The target was Photorhabdus luminescens subsp. laumondii TTO1 complete genome segment 9/17.

Target sequence: MPTNNSNNKETNMISTNFKIFLNPNQAIEAYKNGNIAIPIRWRSIAIKNNGQAAMRVLNFWASPFGEYEFYNSIDVWPGETKILNAPPNAVYYYRITAVNLDATLTTEAEFNWI

Starting antibody Fv, numbered sequentially along each chain: VH: QVQLVQSGAEVKKPGSSVKVSCKASGGNFVKHAYSWVRQAPGQGLEYLGYIILKLPLINYNEKFKGRVTITADKSTSTAYMELSSLRSEDTAVYYCARIFVPYLVVNEKDNVWGQGTMVTVSS VL: DVVMTQSPLSLPVTLGQPASISCRSSQSVLDSDGNNWLNWFQQRPGQSPRRLIYKASNRDSGVPDRFSGSGSGTDFTLKISRVEAEDVGVYYCMQNLNALLTFGQGTKLEIK

Computed backbone of the complex, before any changes:
């Protein structure tokens, strides 16, 4: 009978690619995950802007009882694919946000973990 | 406790510019959104824009067609709003405020207003 | 822009009676996590605005429990269960889901 090996479950909390849609001036929380008990090293993520407006993508991290801290941001123009690098160290909570930089045009993007 | 202290009242002529300052005491200046809101006499609140220095990000109300410039100086913990090509309808009280902007800043309870700065535009 | 429309614009109220102010947004302020990014502000005569309610229903620190907010999506209500003399002023709703923040026209509350 195979041994039940559950000791690595928390390290695999990041997996699913996703898409977002942004109205003019809209900001959203594109991704949120974390664990109060165990810090995780998140993977970098590629963002492909399939829409008509430039967007900014930002990431933040937090300790178990602290506020989120900003790490990095990138601007992704229509038709571009850019990589948002994750923090190099394991963190307890991780958050990616995005904002449409245009006052009139919508946009949309694919987020693919790398 | 955080306070926002604005520069004093100004009287300006049409066609000139005004620059209002907003000094923050306490807190981490660069992590917050500093908004500018105006109120003409007897009128409602009108949003001009904000700055978040940490990101950085500046967002403007398009109504002002490039007449408004929002800046900040982290060494003095001071935000600025400059309005150019002044008209009589720009006569208003101008407020700076720390207002929570979801997903770009983190403290959702953030809510601090300056005392306001009266700007009077007359010939 | 997200247009915020308040009703009524003028609200005379007898002391001790309830008051109700409506706010409608031209676009939903409900995010995918179920948060309604709708705020209520009070401006007493001669003072700066003060936030009363954030995220549609959460009272700010120091705000009396006679103030309550409700609603979701595009339709919101501020209620004052028993109006007091100190409640005189103008009340504004404001959305902060969209990066360009917008205010309602204001509702002037007066004691009749």
């Amino acid at each position: 009978m195979p041994t039940n090996n559950s000791n690595n479950k928390e390290t695999n909390m990041i997996s699913t690619n996703f898409k977002i849609f942004l109205n003019p001036n809209q900001a959203i929380e594109a991704y949120k995950n974390g664990n109060i008990a165990i810090p995780i090293r998140w993977r970098s993520i590629a963002i492909k802007n399939n829409g008509q407006a430039a967007m900014r993508v930002l990431n933040f991290w937090a300790s178990p009882f602290g506020e989120y801290e900003f790490y990095n941001s990138i601007d992704v123009w229509p038709g571009e694919t850019k990589i948002l690098n994750a923090p190099p160290n394991a963190v307890y909570y991780y958050r990616i946000t995005a904002v449409n930089l245009d006052a009139t045009l919508t946009t949309e993007a694919e987020f693919n973990w790398i | 406790q955080v306070q926002l202290v604005q520069s004093g009242a100004e009287v300006k002529k049409p066609g000139s510019s005004v620059k209002v300052s907003c000094k923050a005491s306490g807190g981490n200046f660069v992590k917050h959104a500093y908004s500018w809101v105006r109120q003409a006499p007897g009128q409602g609140l009108e949003y001009l824009g904000y700055i978040i220095l940490k990101l950085p990000l500046i967002n403007y109300n398009e109504k002002f067609k490039g007449r408004v410039t929002i800046t900040a100086d982290k060494s003095t913990s001071t935000a600025y709003m400059e309005l150019s090509s002044l008209r009589s309808e720009d006569t208003a009280v101008y407020y700076c405020a720390r207002i929570f902007v979801p997903y770009l800043v983190v403290n959702e309870k953030d809510n601090v207003w300056g005392q306001g700065t009266m700007v009077t535009v007359s010939s | 822009d997200v247009v915020m429309t308040q009703s009524p614009l003028s609200l005379p109220v007898t002391l001790g009676q309830p008051a109700s102010i409506s706010c409608r947004s031209s676009q939903s302020v409900l995010d995918s996590d179920g948060n309604n990014w709708l705020n209520w502000f009070q401006q007493r005569p001669g003072q700066s605005p003060r936030r009363l309610i954030y995220k549609a229903s959460n009272r700010d620190s120091g705000v009396p429990d006679r103030f309550s907010g409700s609603g979701s999506g595009t339709d919101f209500t501020l209620k004052i269960s028993r109006v007091e003399a100190e409640d005189v002023g103008v009340y504004y709703c404001m959305q902060n889901l969209n990066a360009l923040l917008t205010f309602g026209q204001g509702t002037k509350l007066e004691i009749k």

All structures and binding outcomes here came from computational prediction, and none was measured.

## Trial 1: H:Asn59

The prediction for H:asparagine 59 to glutamate was impaired binding to the target. (H: and L: mark the binder's heavy and light chains; unprefixed residues are the target's.) In the starting design, this CDR-H2 asparagine only grazed Asn25. The variant could not be placed reliably on the target, so a poor fit for negative charge here was only an inference. The starting design remained the parent, the best design so far.

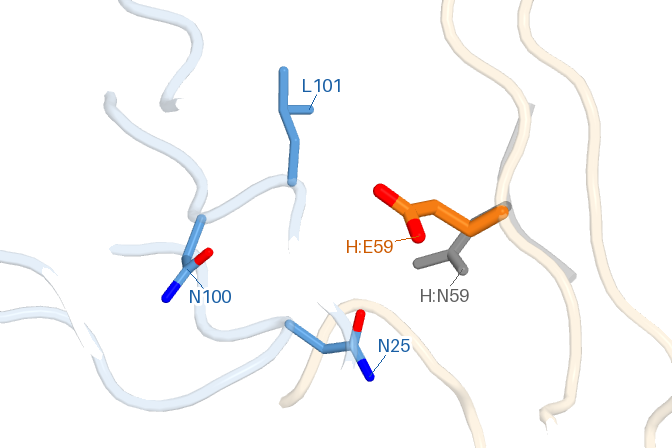
H:asparagine 59 to glutamate, with the old side chain in gray, the new one in orange and target Asn25, Asn100 and Leu101 in blue. Dashes in these pictures mark polar contacts in a single prediction; some don't hold up in repeat predictions, and the text doesn't count them.

## Trial 2: H:Leu104

The substitution of H:leucine 104 to methionine compromised predicted affinity and was dropped. The leucine, in CDR-H3, had rested against Leu58 and Val99 on the target's strands, whereas the variant had no dependable binding geometry. Since methionine is also hydrophobic, leucine's branched shape may have mattered.

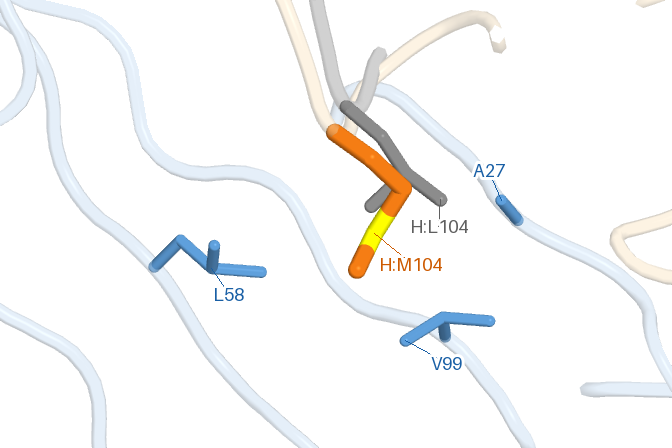
H:leucine 104 to methionine, with target Ala27, Leu58 and Val99.

## Trial 3: L:Ala99

For the L:alanine 99 to tryptophan variant, the computed strength of binding persisted. The CDR-L3 alanine had lain against Asn25 and shared a backbone hydrogen bond with it. Tryptophan also touched and hydrogen-bonded to Asn25, but L:Asn98 and L:Leu100 lost their packing there, as did H:Glu62 against Ala103. The extra bulk apparently brought no net benefit, and the parent was kept.

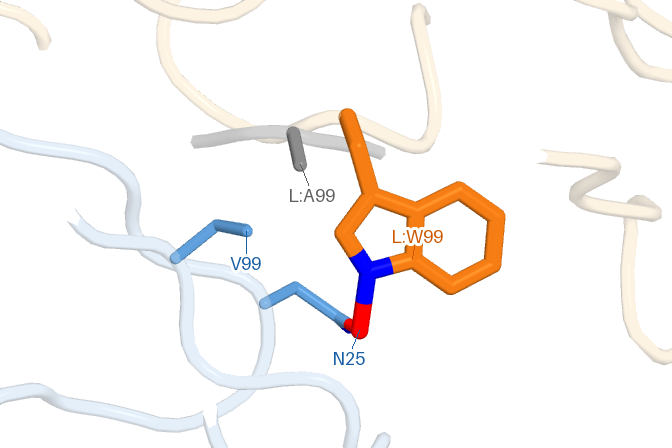
L:alanine 99 to tryptophan, with target Asn25 and Val99.

## Trial 4: H:Leu57

The H:leucine 57 to glutamate variant lost predicted affinity and was set aside. This CDR-H2 leucine had made only glancing contact with Arg56 and Leu101. A glutamate might in principle pair with the arginine, but no reliable complex emerged, and the light original contacts did not explain the loss.

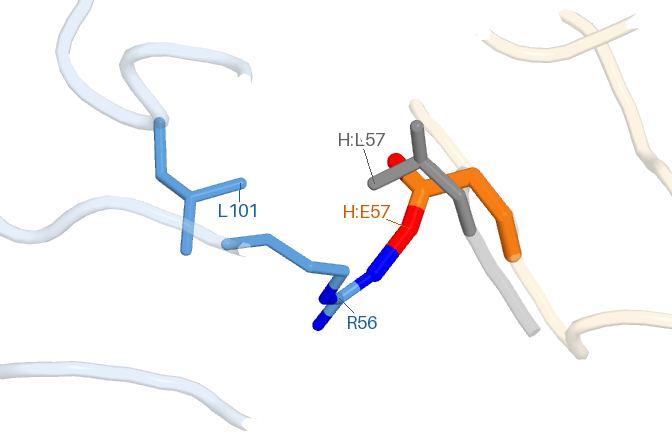
H:leucine 57 to glutamate, with target Arg56 and Leu101.

## Trial 5: H:Tyr103 and L:Asn98

With H:tyrosine 103 to glutamine and L:asparagine 98 to leucine, modelled binding came out weaker than for the parent. The CDR-H3 tyrosine had stretched across Ala27, Ile28, Glu29 and Thr97, with a backbone hydrogen bond to Thr97. The CDR-L3 asparagine had hydrogen-bonded to the Pro24 backbone and leaned on Asn25. The variant's placement was uncertain, and either substitution could have been responsible. Neither was kept.

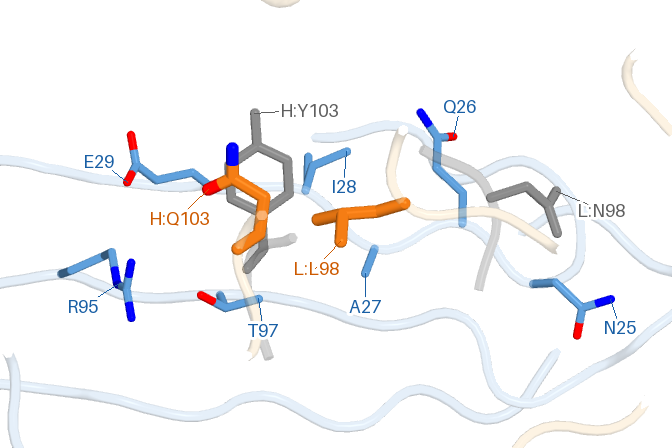
H:tyrosine 103 to glutamine and L:asparagine 98 to leucine, with target Asn25 through Glu29, Arg95 and Thr97.

## Trial 6: H:Val106

The prediction for H:valine 106 to glycine was improved binding. The CDR-H3 valine had packed against Phe60 and Tyr68, while glycine merely brushed Glu67. Elsewhere, H:Leu55 reached Phe60 and H:Asn107 formed a hydrogen bond to Glu67, although H:Tyr103 lost packing with Ala27 and Thr97, and H:Leu104 with Val99. Removing a branched side chain may have let the loop settle differently and opened Phe60 to H:Leu55. This variant became the parent.

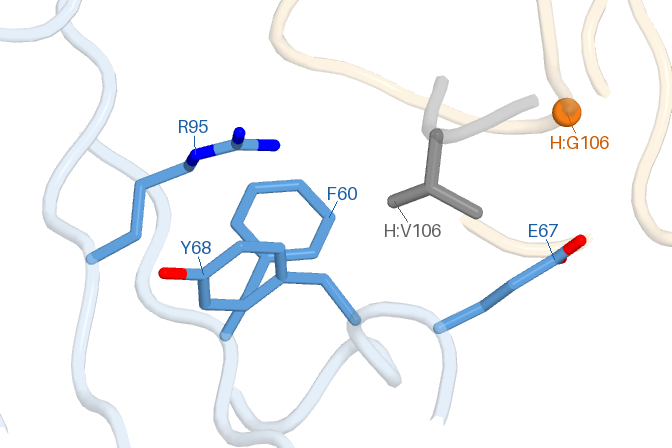
H:valine 106 to glycine, with target Phe60, Glu67, Tyr68 and Arg95.

## Trial 7: H:Pro56

Changing H:proline 56 to arginine boosted computed affinity. Both residues made a backbone hydrogen bond from CDR-H2 to the target's Arg56, and H:Asn59 now gained a hydrogen bond to Asn25. Two arginines offer no charge attraction, so release of proline's backbone constraint was a more plausible cause. The substitution was carried forward.

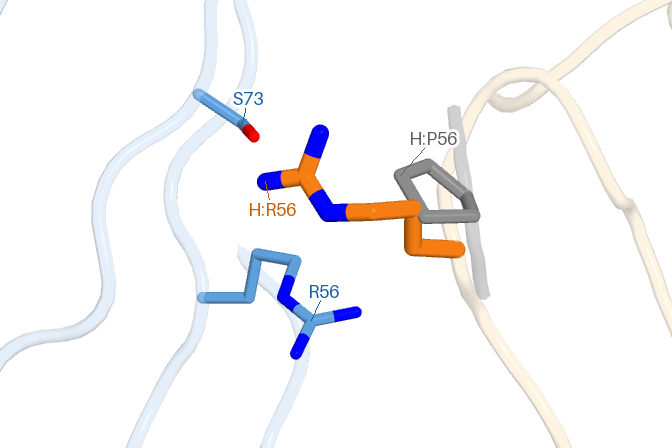
H:proline 56 to arginine, with target Arg56 and Ser73.

## Trial 8: H:Leu55 and H:Tyr103

For the variant combining H:leucine 55 to tryptophan with H:tyrosine 103 to asparagine, predicted binding strength shrank sharply. In the parent, the CDR-H2 leucine sat against Leu58, Phe60 and Phe70 and made a backbone hydrogen bond to Arg56. The tyrosine covered Ile28 and Glu29 and held its backbone bond to Thr97. No trustworthy complex was obtained for the variant. Crowding by tryptophan and loss of the tyrosine ring were both possible causes, and the pair was discarded.

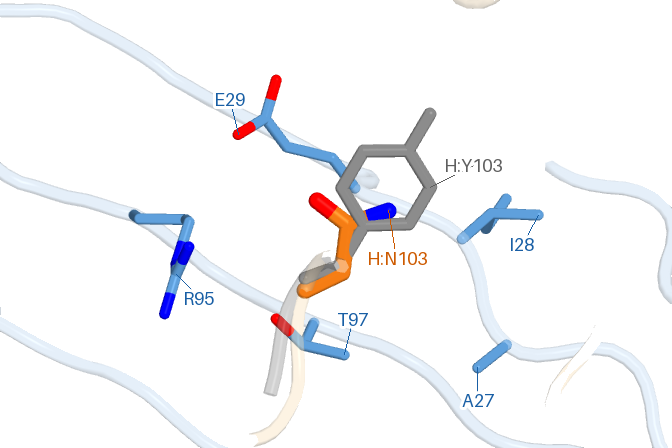
H:tyrosine 103 to asparagine, with target Ala27, Ile28, Glu29, Arg95 and Thr97.

## Trial 9: H:Lys54

The H:lysine 54 to glutamine variant gained modelled affinity. Glutamine lay against Phe70 as lysine had, and H:Asn107 added packing against Glu67. A neutral side chain may have been easier to shield from water at this hydrophobic spot, though the contacts changed too little to establish that. The glutamine joined the parent.

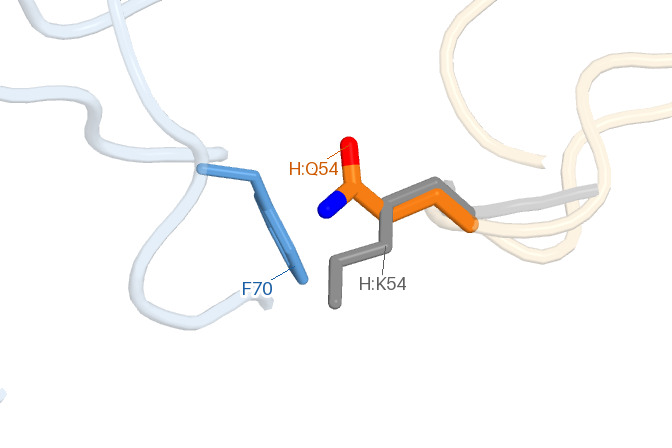
H:lysine 54 to glutamine, with target Phe70.

## Trial 10: H:Tyr103 and L:Asn98

With H:tyrosine 103 to glycine and L:asparagine 98 to aspartate, predicted binding was weaker than for the parent. Glycine kept the backbone hydrogen bond to Thr97 and added one to Arg95, but gave up the tyrosine's packing against Ile28, Glu29 and Thr97. L:Asn98 had skimmed Asn25 and Gln26, and aspartate skimmed only Gln26. H:Leu57 gained contact with Val99, and H:Leu104 a backbone bond to Arg95. These gains may have failed to replace the ring, although the aspartate could also have contributed. The parent stood.

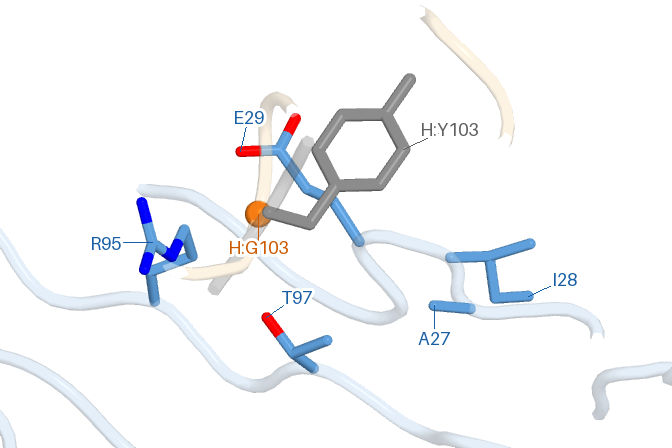
H:tyrosine 103 to glycine, with target Ala27, Ile28, Glu29, Arg95 and Thr97.

## Trial 11: H:Leu55 and L:Asn98

The prediction for H:leucine 55 to phenylalanine with L:asparagine 98 to tryptophan was severely impaired binding. Phenylalanine preserved the leucine's contacts with Arg56, Leu58, Phe60 and Phe70. Tryptophan packed against Gln26, which asparagine had only grazed, and L:Ala99 gained packing with Asn25. The contacts did not explain so large a loss, nor could it be assigned to either substitution. Both were dropped.

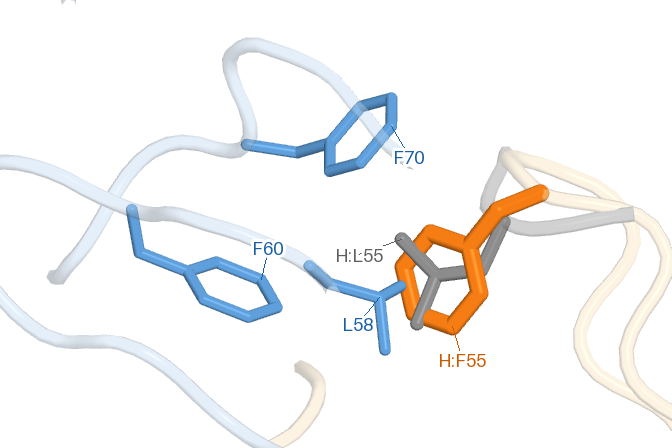
H:leucine 55 to phenylalanine, with target Leu58, Phe60 and Phe70.

## Trial 12: H:Tyr103

The substitution of H:tyrosine 103 to lysine compromised computed affinity. Lysine lay against Glu29, formed a salt bridge with it and kept the backbone bond to Thr97, while H:Leu104 gained a backbone bond to Arg95. Packing against Ile28 and Thr97 disappeared, however. This lone substitution suggested that a broad ring across the strands was worth more than a charge pair, consistent with the paired trials at this position. Tyrosine was retained.

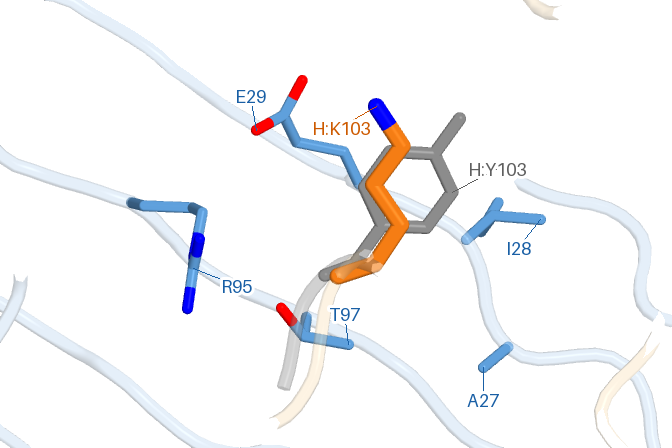
H:tyrosine 103 to lysine, with target Ala27, Ile28, Glu29, Arg95 and Thr97.

## Trial 13: L:Leu100

The L:leucine 100 to aspartate variant roughly kept its predicted affinity. The CDR-L3 leucine had scarcely reached Asn25. Aspartate hydrogen-bonded to that residue, but H:Asn59 lost its own bond to it, so the exchange probably cancelled out. The parent was unchanged.

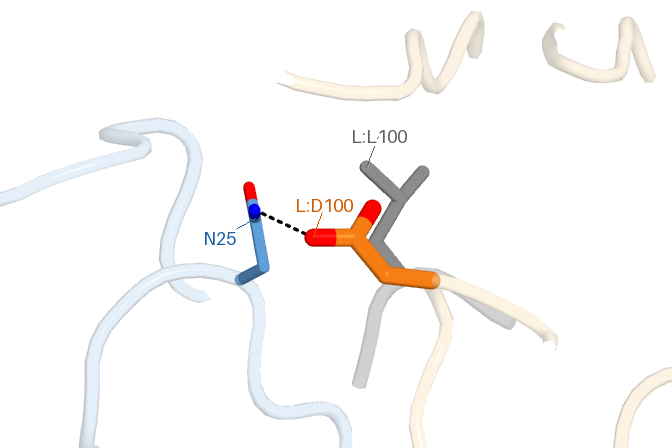
L:leucine 100 to aspartate, with target Asn25.

## Trial 14: H:Leu57 and H:Leu104

With H:leucine 57 to phenylalanine and H:leucine 104 to glutamine, modelled binding came out far weaker than for the parent. Both leucines had made only light contact, H:Leu57 with Arg56 and Leu101, and H:Leu104 with Leu58, Phe60, Arg95, Thr97 and Val99. The variant found no convincing position on the target. A polar amide beside largely hydrophobic residues may have been costly, as may the bulkier ring, but their effects were not separated. Neither was kept.

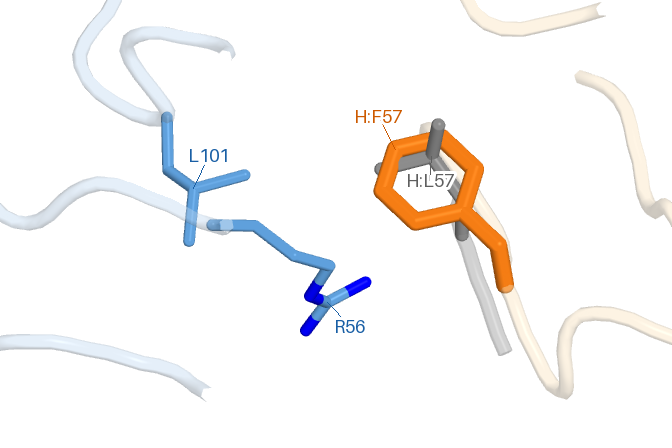
H:leucine 57 to phenylalanine, with target Arg56 and Leu101.

## Trial 15: H:Ile99 and L:Leu100

The prediction for H:isoleucine 99 to leucine with L:leucine 100 to proline was improved binding. Neither H:Ile99 nor H:Leu99, in CDR-H3, touched the target consistently, and proline gave up the faint contact of L:Leu100 with Asn25. H:Tyr103 regained packing with Ala27 and H:Leu104 settled against Thr97, while H:Asn59 lost its bond to Asn25. The benefit was probably indirect, through loop shape, and could not be credited to either substitution alone. Both were carried forward.

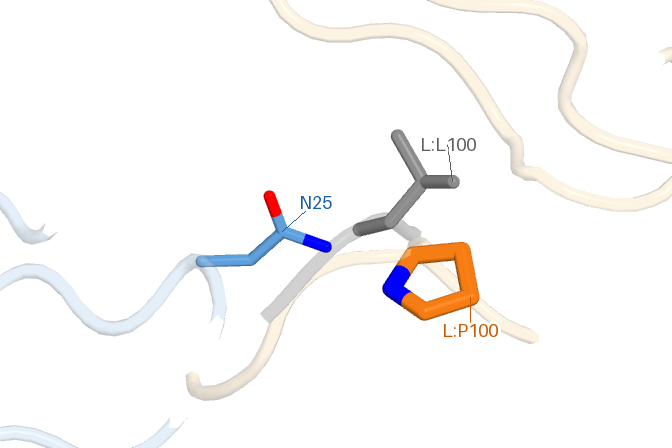
L:leucine 100 to proline, with target Asn25.

## Best design

The best design combined H:lysine 54 to glutamine, H:proline 56 to arginine, H:isoleucine 99 to leucine, H:valine 106 to glycine and L:leucine 100 to proline. Its predicted binding was far better than that of the starting design, and its interface was modelled with confidence.

Final sequence: VH: QVQLVQSGAEVKKPGSSVKVSCKASGGNFVKHAYSWVRQAPGQGLEYLGYIILQLRLINYNEKFKGRVTITADKSTSTAYMELSSLRSEDTAVYYCARLFVPYLVGNEKDNVWGQGTMVTVSS VL: DVVMTQSPLSLPVTLGQPASISCRSSQSVLDSDGNNWLNWFQQRPGQSPRRLIYKASNRDSGVPDRFSGSGSGTDFTLKISRVEAEDVGVYYCMQNLNAPLTFGQGTKLEIK

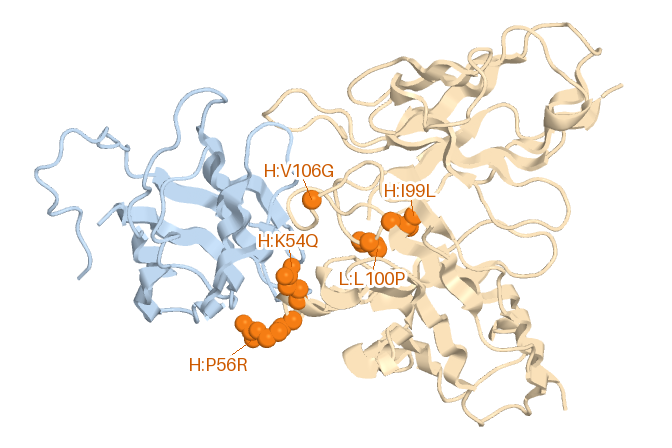
The final complex, with the target in pale blue, the binder in pale orange and the side chains that differ from the start as orange spheres.

## What the predictions favored

The predictions favored an interface carried by CDR-H2 and CDR-H3 against the target's strands. H:Leu55 covered the hydrophobic patch of Leu58, Phe60 and Phe70, with neutral H:Gln54 preferred to lysine beside Phe70. H:Tyr103 spread an aromatic side chain over Ala27, Ile28, Glu29 and Thr97, next to the branched, hydrophobic H:Leu104. Backbone hydrogen bonds tied H:Leu55 and H:Arg56 to the target's Arg56, and H:Tyr103 to Thr97.

Polar residues surrounded this core. H:Lys31 formed salt bridges with Glu67 and Glu69, and L:Asp33 with Lys32. H:Asn107 hydrogen-bonded to Glu67 and H:Arg56 to Ser73, while H:Glu62 rested against Ala103. Of these positions, only H:Arg56 was varied. Like charges remained close at H:Arg56 with Arg56 and at L:Asp33 with Glu29.

The predictions also favored the small, flexible H:Gly106 and, as a pair, H:Leu99 and L:Pro100, despite little or no direct contact. They argued against glutamate in place of H:Leu57 or H:Asn59, methionine in place of H:Leu104, and giving up the H:Tyr103 ring, even for a salt bridge. Aromatic replacements for H:Leu55 or H:Leu57 also looked best avoided, although they were tried only alongside other substitutions.